User: The target is a STAS/SEC14 domain-containing protein from Hymenobacter, possibly a single domain.

Target: MADLLYPTDESLYFHNELASVIEHPAKFVRIEWQIVPVRSSEFRMVYEQVLALLKNKGYTKVLTDHRSMPPILPEDKEWLARCWAPRAVHEGGYKRCAVVQTQDSANYLYTKHITHAINHLALEVGQFEDQQAAVRWLCCA

Starting nanobody: QLQLVESGGGLVQAGGSMRLSCAASRNIDSYSVGWHRQAPGKQRELVAKIKDERRIYADSVKGRFTISRDNTKNTVYLQMNSLKVEDTAVYYCAAKYKYEPETYWGQGTQVTVSS

Here is the predicted structure of the unmutated complex.
């Protein structure tokens, strides 16, 4: 398989202690998480920057690798599902989310809960154990 | 523990080039290694990062800076071309292993770009 992840120069859109928001040449947004204590302002800022890319640069696809994501606070999980995701779909044109995780990932059960809570939105969510599979799915017509 | 030592900084004229080196005390093949910079009175910012063959650049340096690694020397490089006065900063090497909370930082190297 041509490796969509190698060799690739990506553009850093936003970075804080918690995460990097990255533009991939194949026209998707990638979130790369750091295992550090979560502060809600940093967590929500990451997602507001993703929304800015969706709204202002025409991205519709996001890859988020939860294998290195710290445990997320309950109020931020609720904010993501109830506030951010509807805005991303309706205002940003968000169409596909690829989540990379395994059953031992810190947020595994929470990701399943959010996916169920947003099931009414016109957003496709795929779960994968590695980024290569996730990228293939995101970029497949 | 992992120790990182930056070198290669100094004074350079605008438009010039400079290469920074980050030497690690042991193998860092499995680490994400990045260059950050901090100008006086500004927050530290990520400039470039490399993991495996994936390279990520801030928009302000993309096309001018190239990050690379030599795994036989446990060293990561930042090649800086077409330098601008606004590139003046202390440059820090940082390394992080995916499954650990710690980020390892070097002591920094000063880069000064004169007009």
């Amino acid at each position: 398989m041509a490796d969509l992840l190698y060799p690739t120069d990506e553009s850093l859109y936003f970075h804080n202690e918690l995460a990097s928001v990255i533009e991939h040449p194949a026209k998707f947004v990638r979130i790369e998480w750091q295992i550090v204590p979560v502060r809600s302002s940093e967590f929500r800022m990451v997602y507001e920057q993703v929304l800015a890319l969706l709204k202002n640069k025409g991205y519709t696809k996001v890859l988020t690798d939860h294998r290195s994501m710290p445990p997320i606070l309950p109020e931020d999980k609720e904010w993501l599902a109830r506030c951010w995701a509807p805005r991303a779909v309706h205002e940003g044109g968000y169409k596909r989310c690829a989540v990379v995780q395994t059953q031992d990932s810190a947020n595994y059960l929470y990701t399943k809960h959010i996916t169920h809570a947003i099931n009414h939105l016109a957003l496709e969510v795929g779960q994968f154990e590695d980024q290569q599979a996730a990228v293939r799915w995101l970029c497949c017509a | 523990q992992l120790q990182l030592v930056e070198s290669g900084g100094g004074l350079v004229q605008a438009g010039g080039s400079m290469r920074l080196s980050c030497a690690a005390s042991r193998n860092i093949d499995s680490y994400s290694v990045g260059w950050h910079r901090q100008a006086p009175g500004k927050q530290r910012e990520l400039v470039a990062k490399i993991k495996d063959e994936r390279r990520i650049y801030a928009d302000s340096v993309k096309g001018r800076f190239t990050i690379s690694r030599d795994n036989t020397k446990n060293t990561v490089y930042l090649q800086m071309n077409s330098l601008k006065v606004e590139d003046t900063a202390v440059y820090y090497c940082a390394a992080k292993y995916k499954y650990e909370p710690e980020t390892y930082w070097g002591q920094g190297t000063q880069v000064t770009v004169s007009s």

Where is the site?

Model: The binder's CDR2 pairs with the backbone of target Glu10 and Leu12, while CDR3 lies near target Gln34 and Arg67. Every structure and binding outcome here is computed, not measured.

User: Would the nanobody bind better or worse after Ile56Thr and Glu100Ser?

Model: Far worse, by prediction, with no reliable pose. Binder Ile56 rests against target Leu12 and Ile22, whereas binder Glu100 lacks steady contacts. Polar threonine may suit that hydrophobic patch poorly.

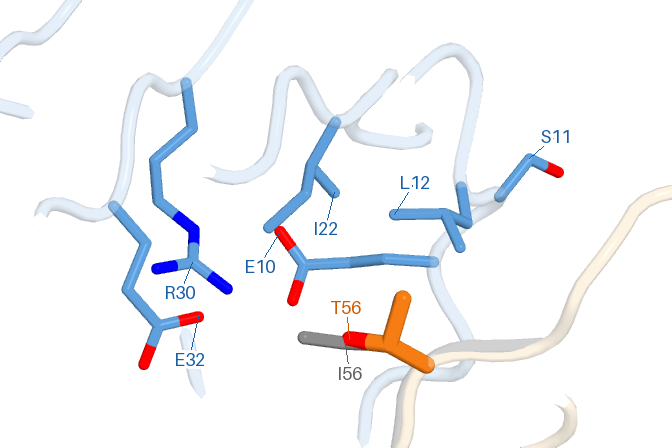
Ile56Thr overlaid on the earlier pose, old side chain gray and new orange, with target Leu12 and Ile22 in blue. Dashes in these pictures mark polar contacts in a single prediction; the discussion ignores those that don't recur across predictions.

User: Choose one label for Lys96Arg with Lys98Ile: beneficial, detrimental, or neutral.

Model: Beneficial, as modelled, so this becomes the working design. Binder Arg96 keeps the packing against target Gln34 and adds hydrogen bonds to it and the neighbouring Ile35 backbone. Binder Ile98 meets target Ser68 and removes a positive charge near target Arg67, plausibly easing repulsion.

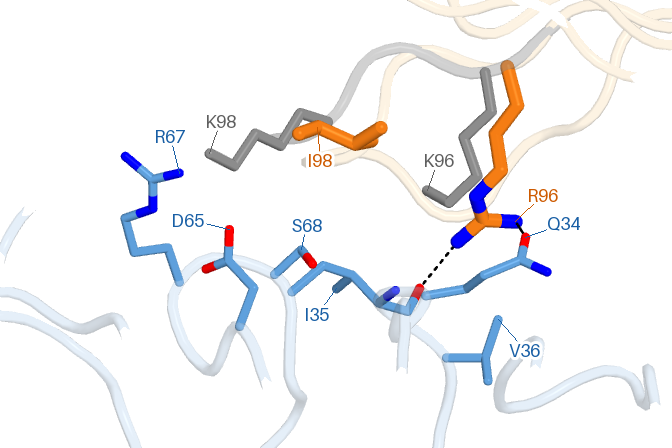
Lys96Arg and Lys98Ile with target Gln34, Ile35, Arg67 and Ser68.

User: How's binding affected by Arg55His, Ile56Tyr, Tyr57His and Ile98Asn?

Model: Very negatively, the prediction says, and the pose is uncertain. Three mutations alter the stretch lying along target Glu10 and Leu12, possibly disturbing the backbone pairing.

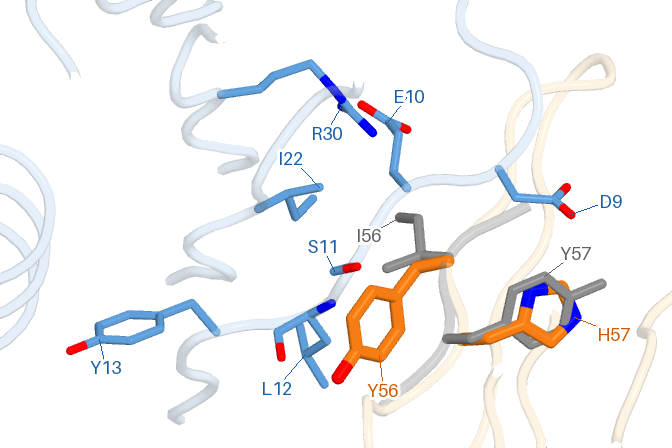
Ile56Tyr and Tyr57His overlaid on the earlier pose, near target Glu10 and Leu12.

User: What happens to binding in the Asp52Glu, Ala58Val variant?

Model: Predicted binding falls sharply. Binder position 52 has no steady contact either way, valine fits against target Leu12 more closely than alanine, and binder Ile98 leaves target Ser68. These shifts hardly explain the drop.

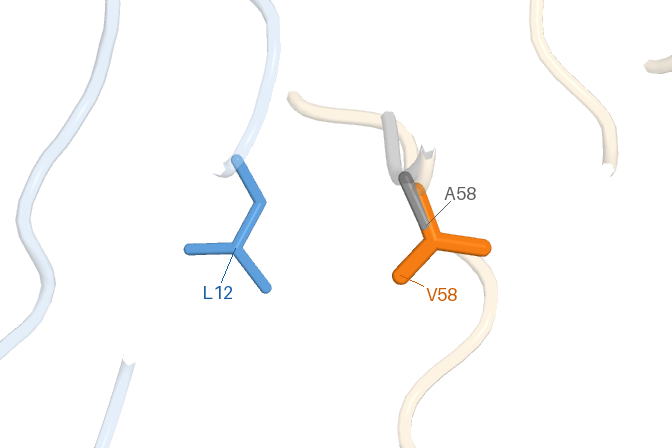
Ala58Val beside target Leu12.

User: Would it bind better or worse after Tyr31Asp, Arg54Phe, Ile56Val and Ala58Val?

Model: Better, by prediction, and all four enter the working design. Binder Phe54 gives up arginine's salt bridge to target Glu10 but nestles against target Glu10, His24, Arg30 and Gln131, perhaps also relieving repulsion from that Arg30. Binder Val56 keeps isoleucine's contacts, and positions 31 and 58 touch little or nothing. No single mutation can be credited.

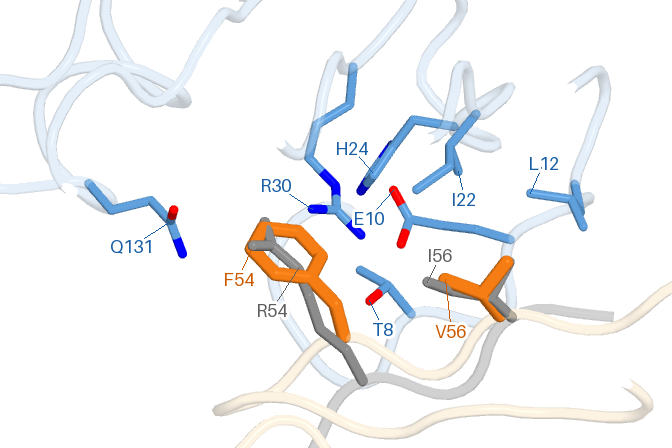
Arg54Phe and Ile56Val with target Leu12, Ile22, His24 and Arg30.

User: Are Ser32Asn, Glu53Ser, Arg55Asn and Val58Ile together beneficial, detrimental, or neutral?

Model: Strongly detrimental, as computed. Binder position 55 keeps its backbone bonds, but its salt bridge to target Asp9 becomes a hydrogen bond. Losing that charge may outweigh additions such as binder Ser53 bonding to target Leu5's backbone.

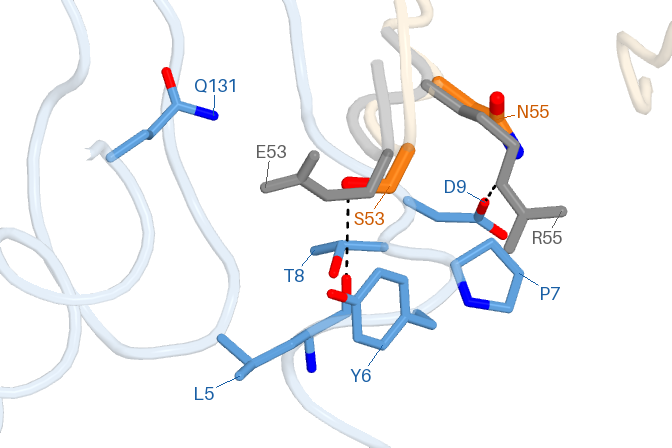
Glu53Ser and Arg55Asn with target Leu5, Thr8 and Asp9.

User: How's binding affected by Asp52Ile and Tyr57Asn?

Model: Very negatively in the model, with no dependable pose. Binder Asp52 only grazes target Gln131, while binder Tyr57 lies against target Asp9, where its ring may steady the paired backbones.

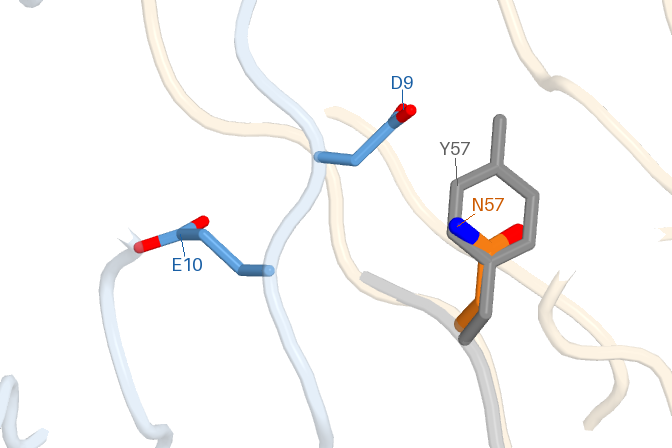
Tyr57Asn with target Asp9 and Glu10.

User: What happens with Ser32Phe, Glu53Asp, Arg55His and Arg96Tyr?

Model: Binding is expected to drop steeply, and placement becomes uncertain. The replaced arginines supply a salt bridge to target Asp9 and a hydrogen bond to target Gln34, and either loss could contribute.

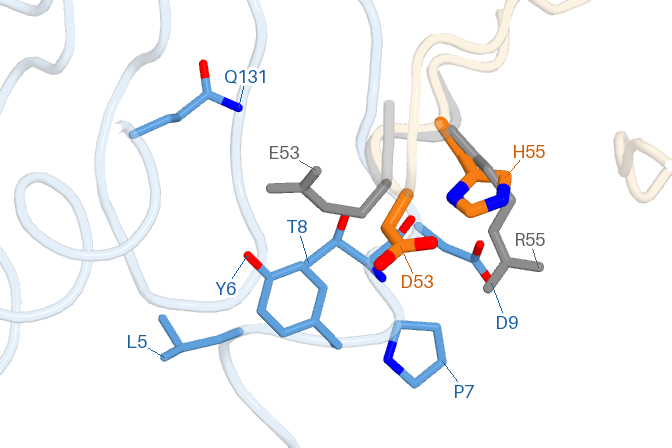
Glu53Asp and Arg55His overlaid on the earlier pose, near target Tyr6 and Asp9.

User: Is binding better or worse after Lys51Ser and Tyr99Gly?

Model: Worse, the prediction suggests. Serine loses lysine's salt bridge to target Asp65, and glycine loses tyrosine's packing against target Arg67. A new backbone hydrogen bond to target Ser68 apparently fails to compensate.

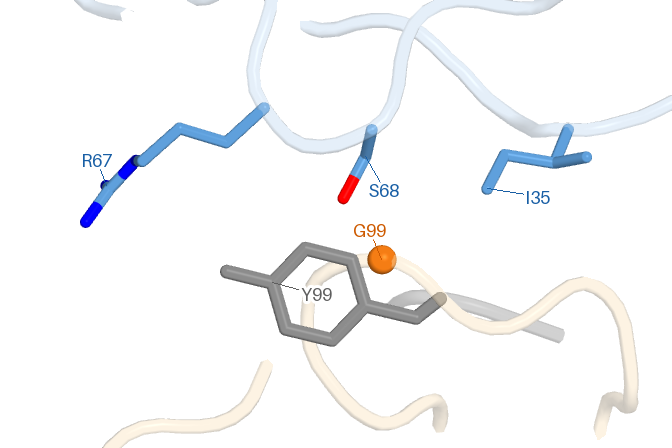
Tyr99Gly with target Arg67 and Ser68.

User: Which label fits Val56Lys with Tyr57Asn?

Model: Strongly detrimental, by prediction, with no clear pose. Lysine would put charge where valine meets hydrophobic target Leu12 and Ile22, and asparagine removes the ring beside target Asp9.

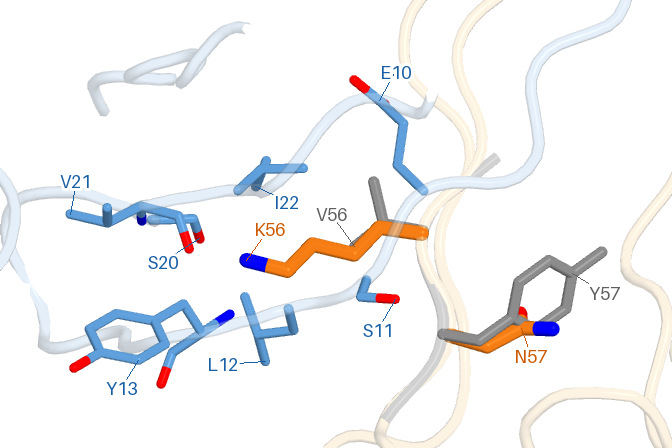
Val56Lys and Tyr57Asn overlaid on the earlier pose, near target Leu12 and Ile22.

User: How's binding affected by Phe54Asp and Tyr57Phe?

Model: Very negatively, as modelled, leaving the pose unresolved. Aspartate would replace aromatic packing with negative charge beside target Glu10. That seems harsher than losing tyrosine's hydroxyl, though the two aren't separated.

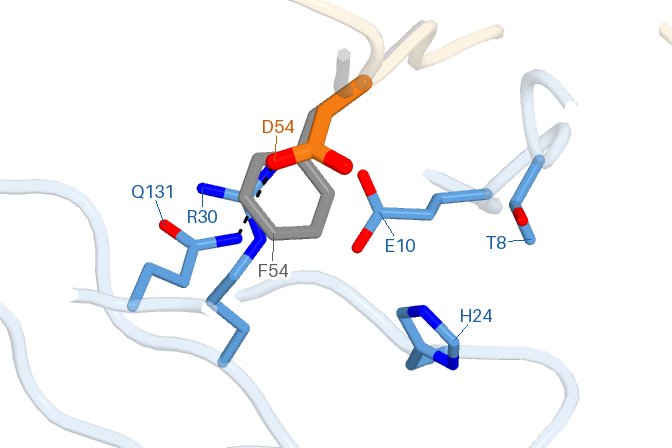
Phe54Asp with target Glu10, His24 and Arg30.

User: What happens in the Arg55Glu, Glu100Asp variant?

Model: Computed binding goes far down, without a trustworthy pose. Reversing the charge at binder position 55 could turn attraction to target Asp9 into repulsion. Binder Glu100 only brushes target Ile35 beforehand.

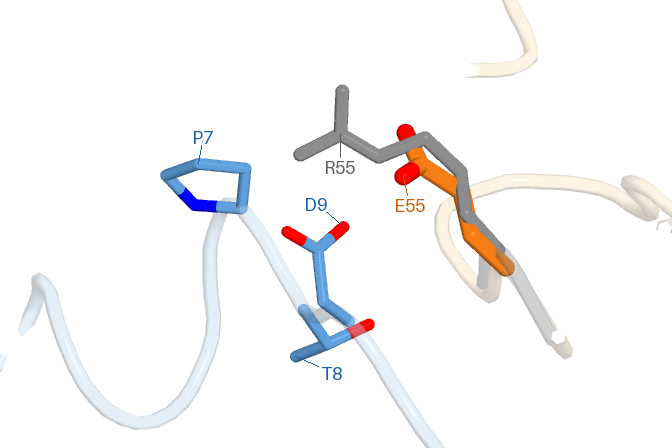
Arg55Glu overlaid on the earlier pose, near target Asp9.

User: Would it bind better or worse after Phe54Asp and Arg55Tyr?

Model: Far worse, by prediction, and no convincing pose emerges. Losing both the ring against target His24 and the positive charge beside target Asp9 is a plausible cause.

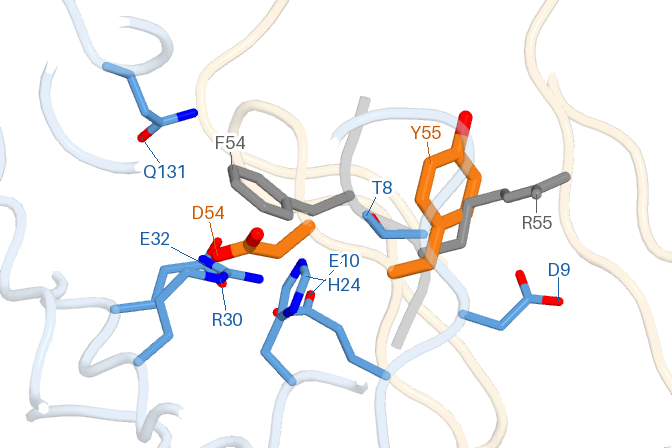
Phe54Asp and Arg55Tyr overlaid on the earlier pose, near target Asp9 and His24.

User: Choose a label for Asp29Ile, Ser30Asp, Lys51Ser and Tyr99Gly.

Model: Detrimental, as computed. Binder positions 29 and 30 lack steady contacts before and after. Binder Ser51 and Gly99 hydrogen-bond to target Glu32 and Ser68, seemingly a poor trade for the old contacts with target Asp65 and Arg67.

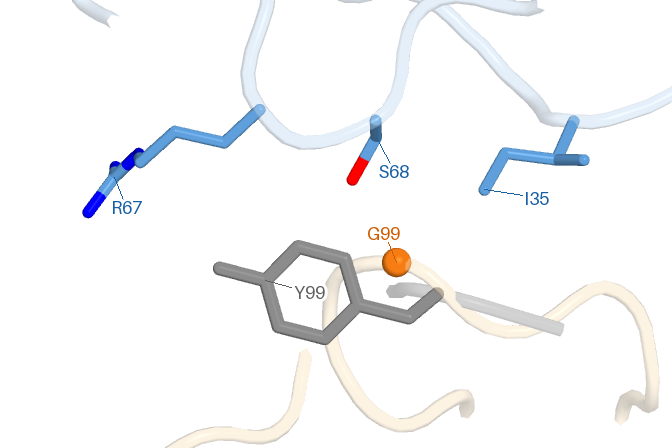
Tyr99Gly with target Ile35, Arg67 and Ser68.

User: How's binding affected by Lys49Tyr, Glu53Leu, Val56Arg and Ile98His?

Model: Very negatively in the prediction, with placement unresolved. Tyrosine cannot keep lysine's salt bridge to target Glu32, and arginine probably fits badly against target Leu12 and Ile22.

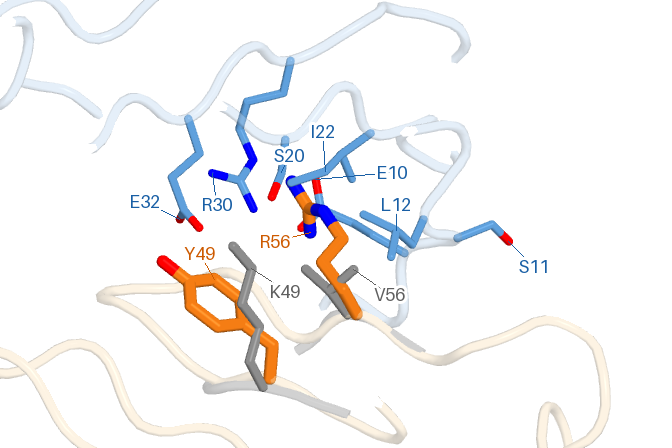
Val56Arg and Lys49Tyr overlaid on the earlier pose, near target Leu12, Ile22 and Glu32.

User: What happens with Phe54Arg, Val56Ile, Ile98Tyr and Pro101Ser?

Model: Modelled binding falls steeply, with no reliable pose. The first two restore starting residues, returning positive charge near target Arg30. Since those allow a pose in earlier designs, the mutations near target Ser68 and Ile35 may contribute.

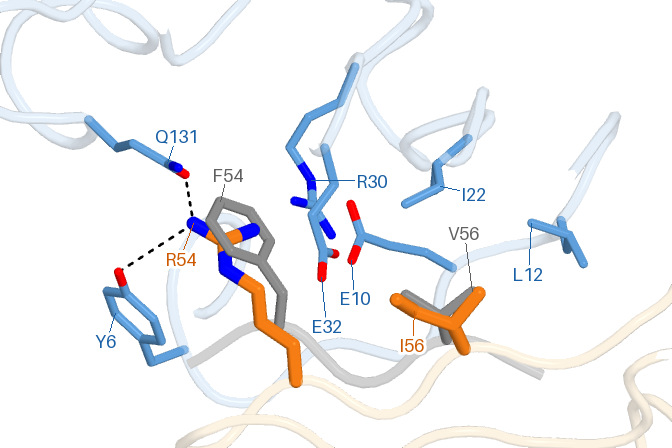
Phe54Arg and Val56Ile with target Glu10, Ile22 and Arg30.

User: Would it bind better or worse after Asp52Glu and Phe54Trp?

Model: Better, by prediction, and both join the working design. Where aspartate only grazes target Gln131, glutamate hydrogen-bonds to it and forms a salt bridge with target Arg67. Tryptophan's larger ring keeps phenylalanine's partners, adds target Leu4, Phe28 and Val135, and also hydrogen-bonds to target Gln131. These gains apparently outweigh two lost hydrogen bonds to target Thr8.

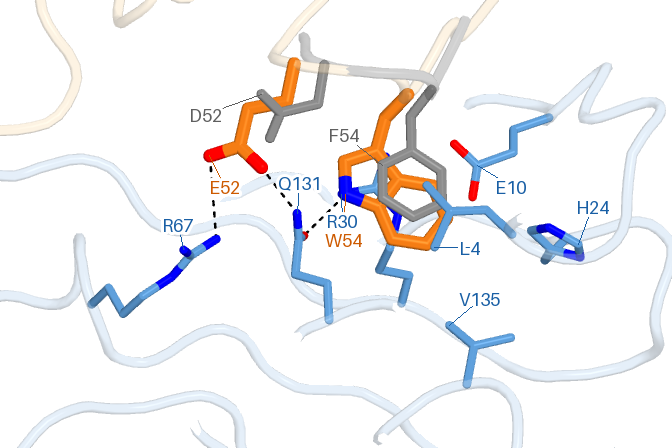
Phe54Trp and Asp52Glu with target Leu4, Arg67, Gln131 and Val135.

User: Which design is best overall, and what does this target want?

Model: That last variant, predicted to bind far better than the start. It carries Tyr31Asp, Asp52Glu, Arg54Trp, Ile56Val, Ala58Val, Lys96Arg and Lys98Ile.

Final sequence: QLQLVESGGGLVQAGGSMRLSCAASRNIDSDSVGWHRQAPGKQRELVAKIKEEWRVYVDSVKGRFTISRDNTKNTVYLQMNSLKVEDTAVYYCAARYIYEPETYWGQGTQVTVSS

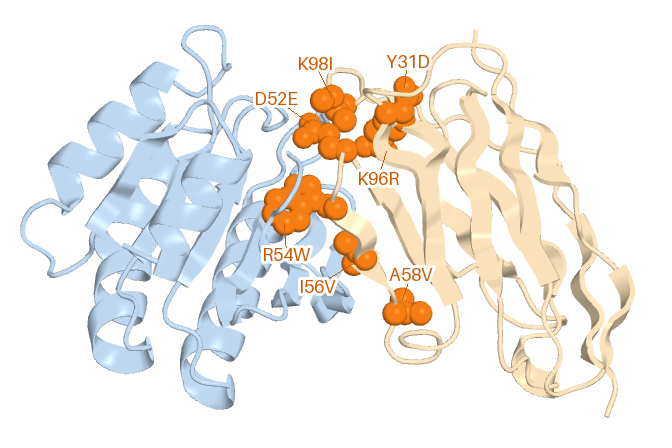
The final complex, target pale blue and binder pale orange, with side chains changed from the start as orange spheres.

The predictions favor a CDR2 backbone paired with target Glu10 and Leu12, carrying a large aromatic at binder position 54, valine or isoleucine at 56, arginine at 55 and tyrosine at 57. Around that core, they favor binder Lys49 against target Glu32, binder Arg96 against target Gln34, and isoleucine at binder position 98. Binder Glu52 reaches target Arg67 in the final design but also appears in a much poorer variant, so its value may depend on its neighbours.

They disfavor acidic residues at binder positions 54 and 55, polar or charged ones at 56, and trimming binder Lys51 and Tyr99 together. Every variant combines mutations, so these preferences remain inferences.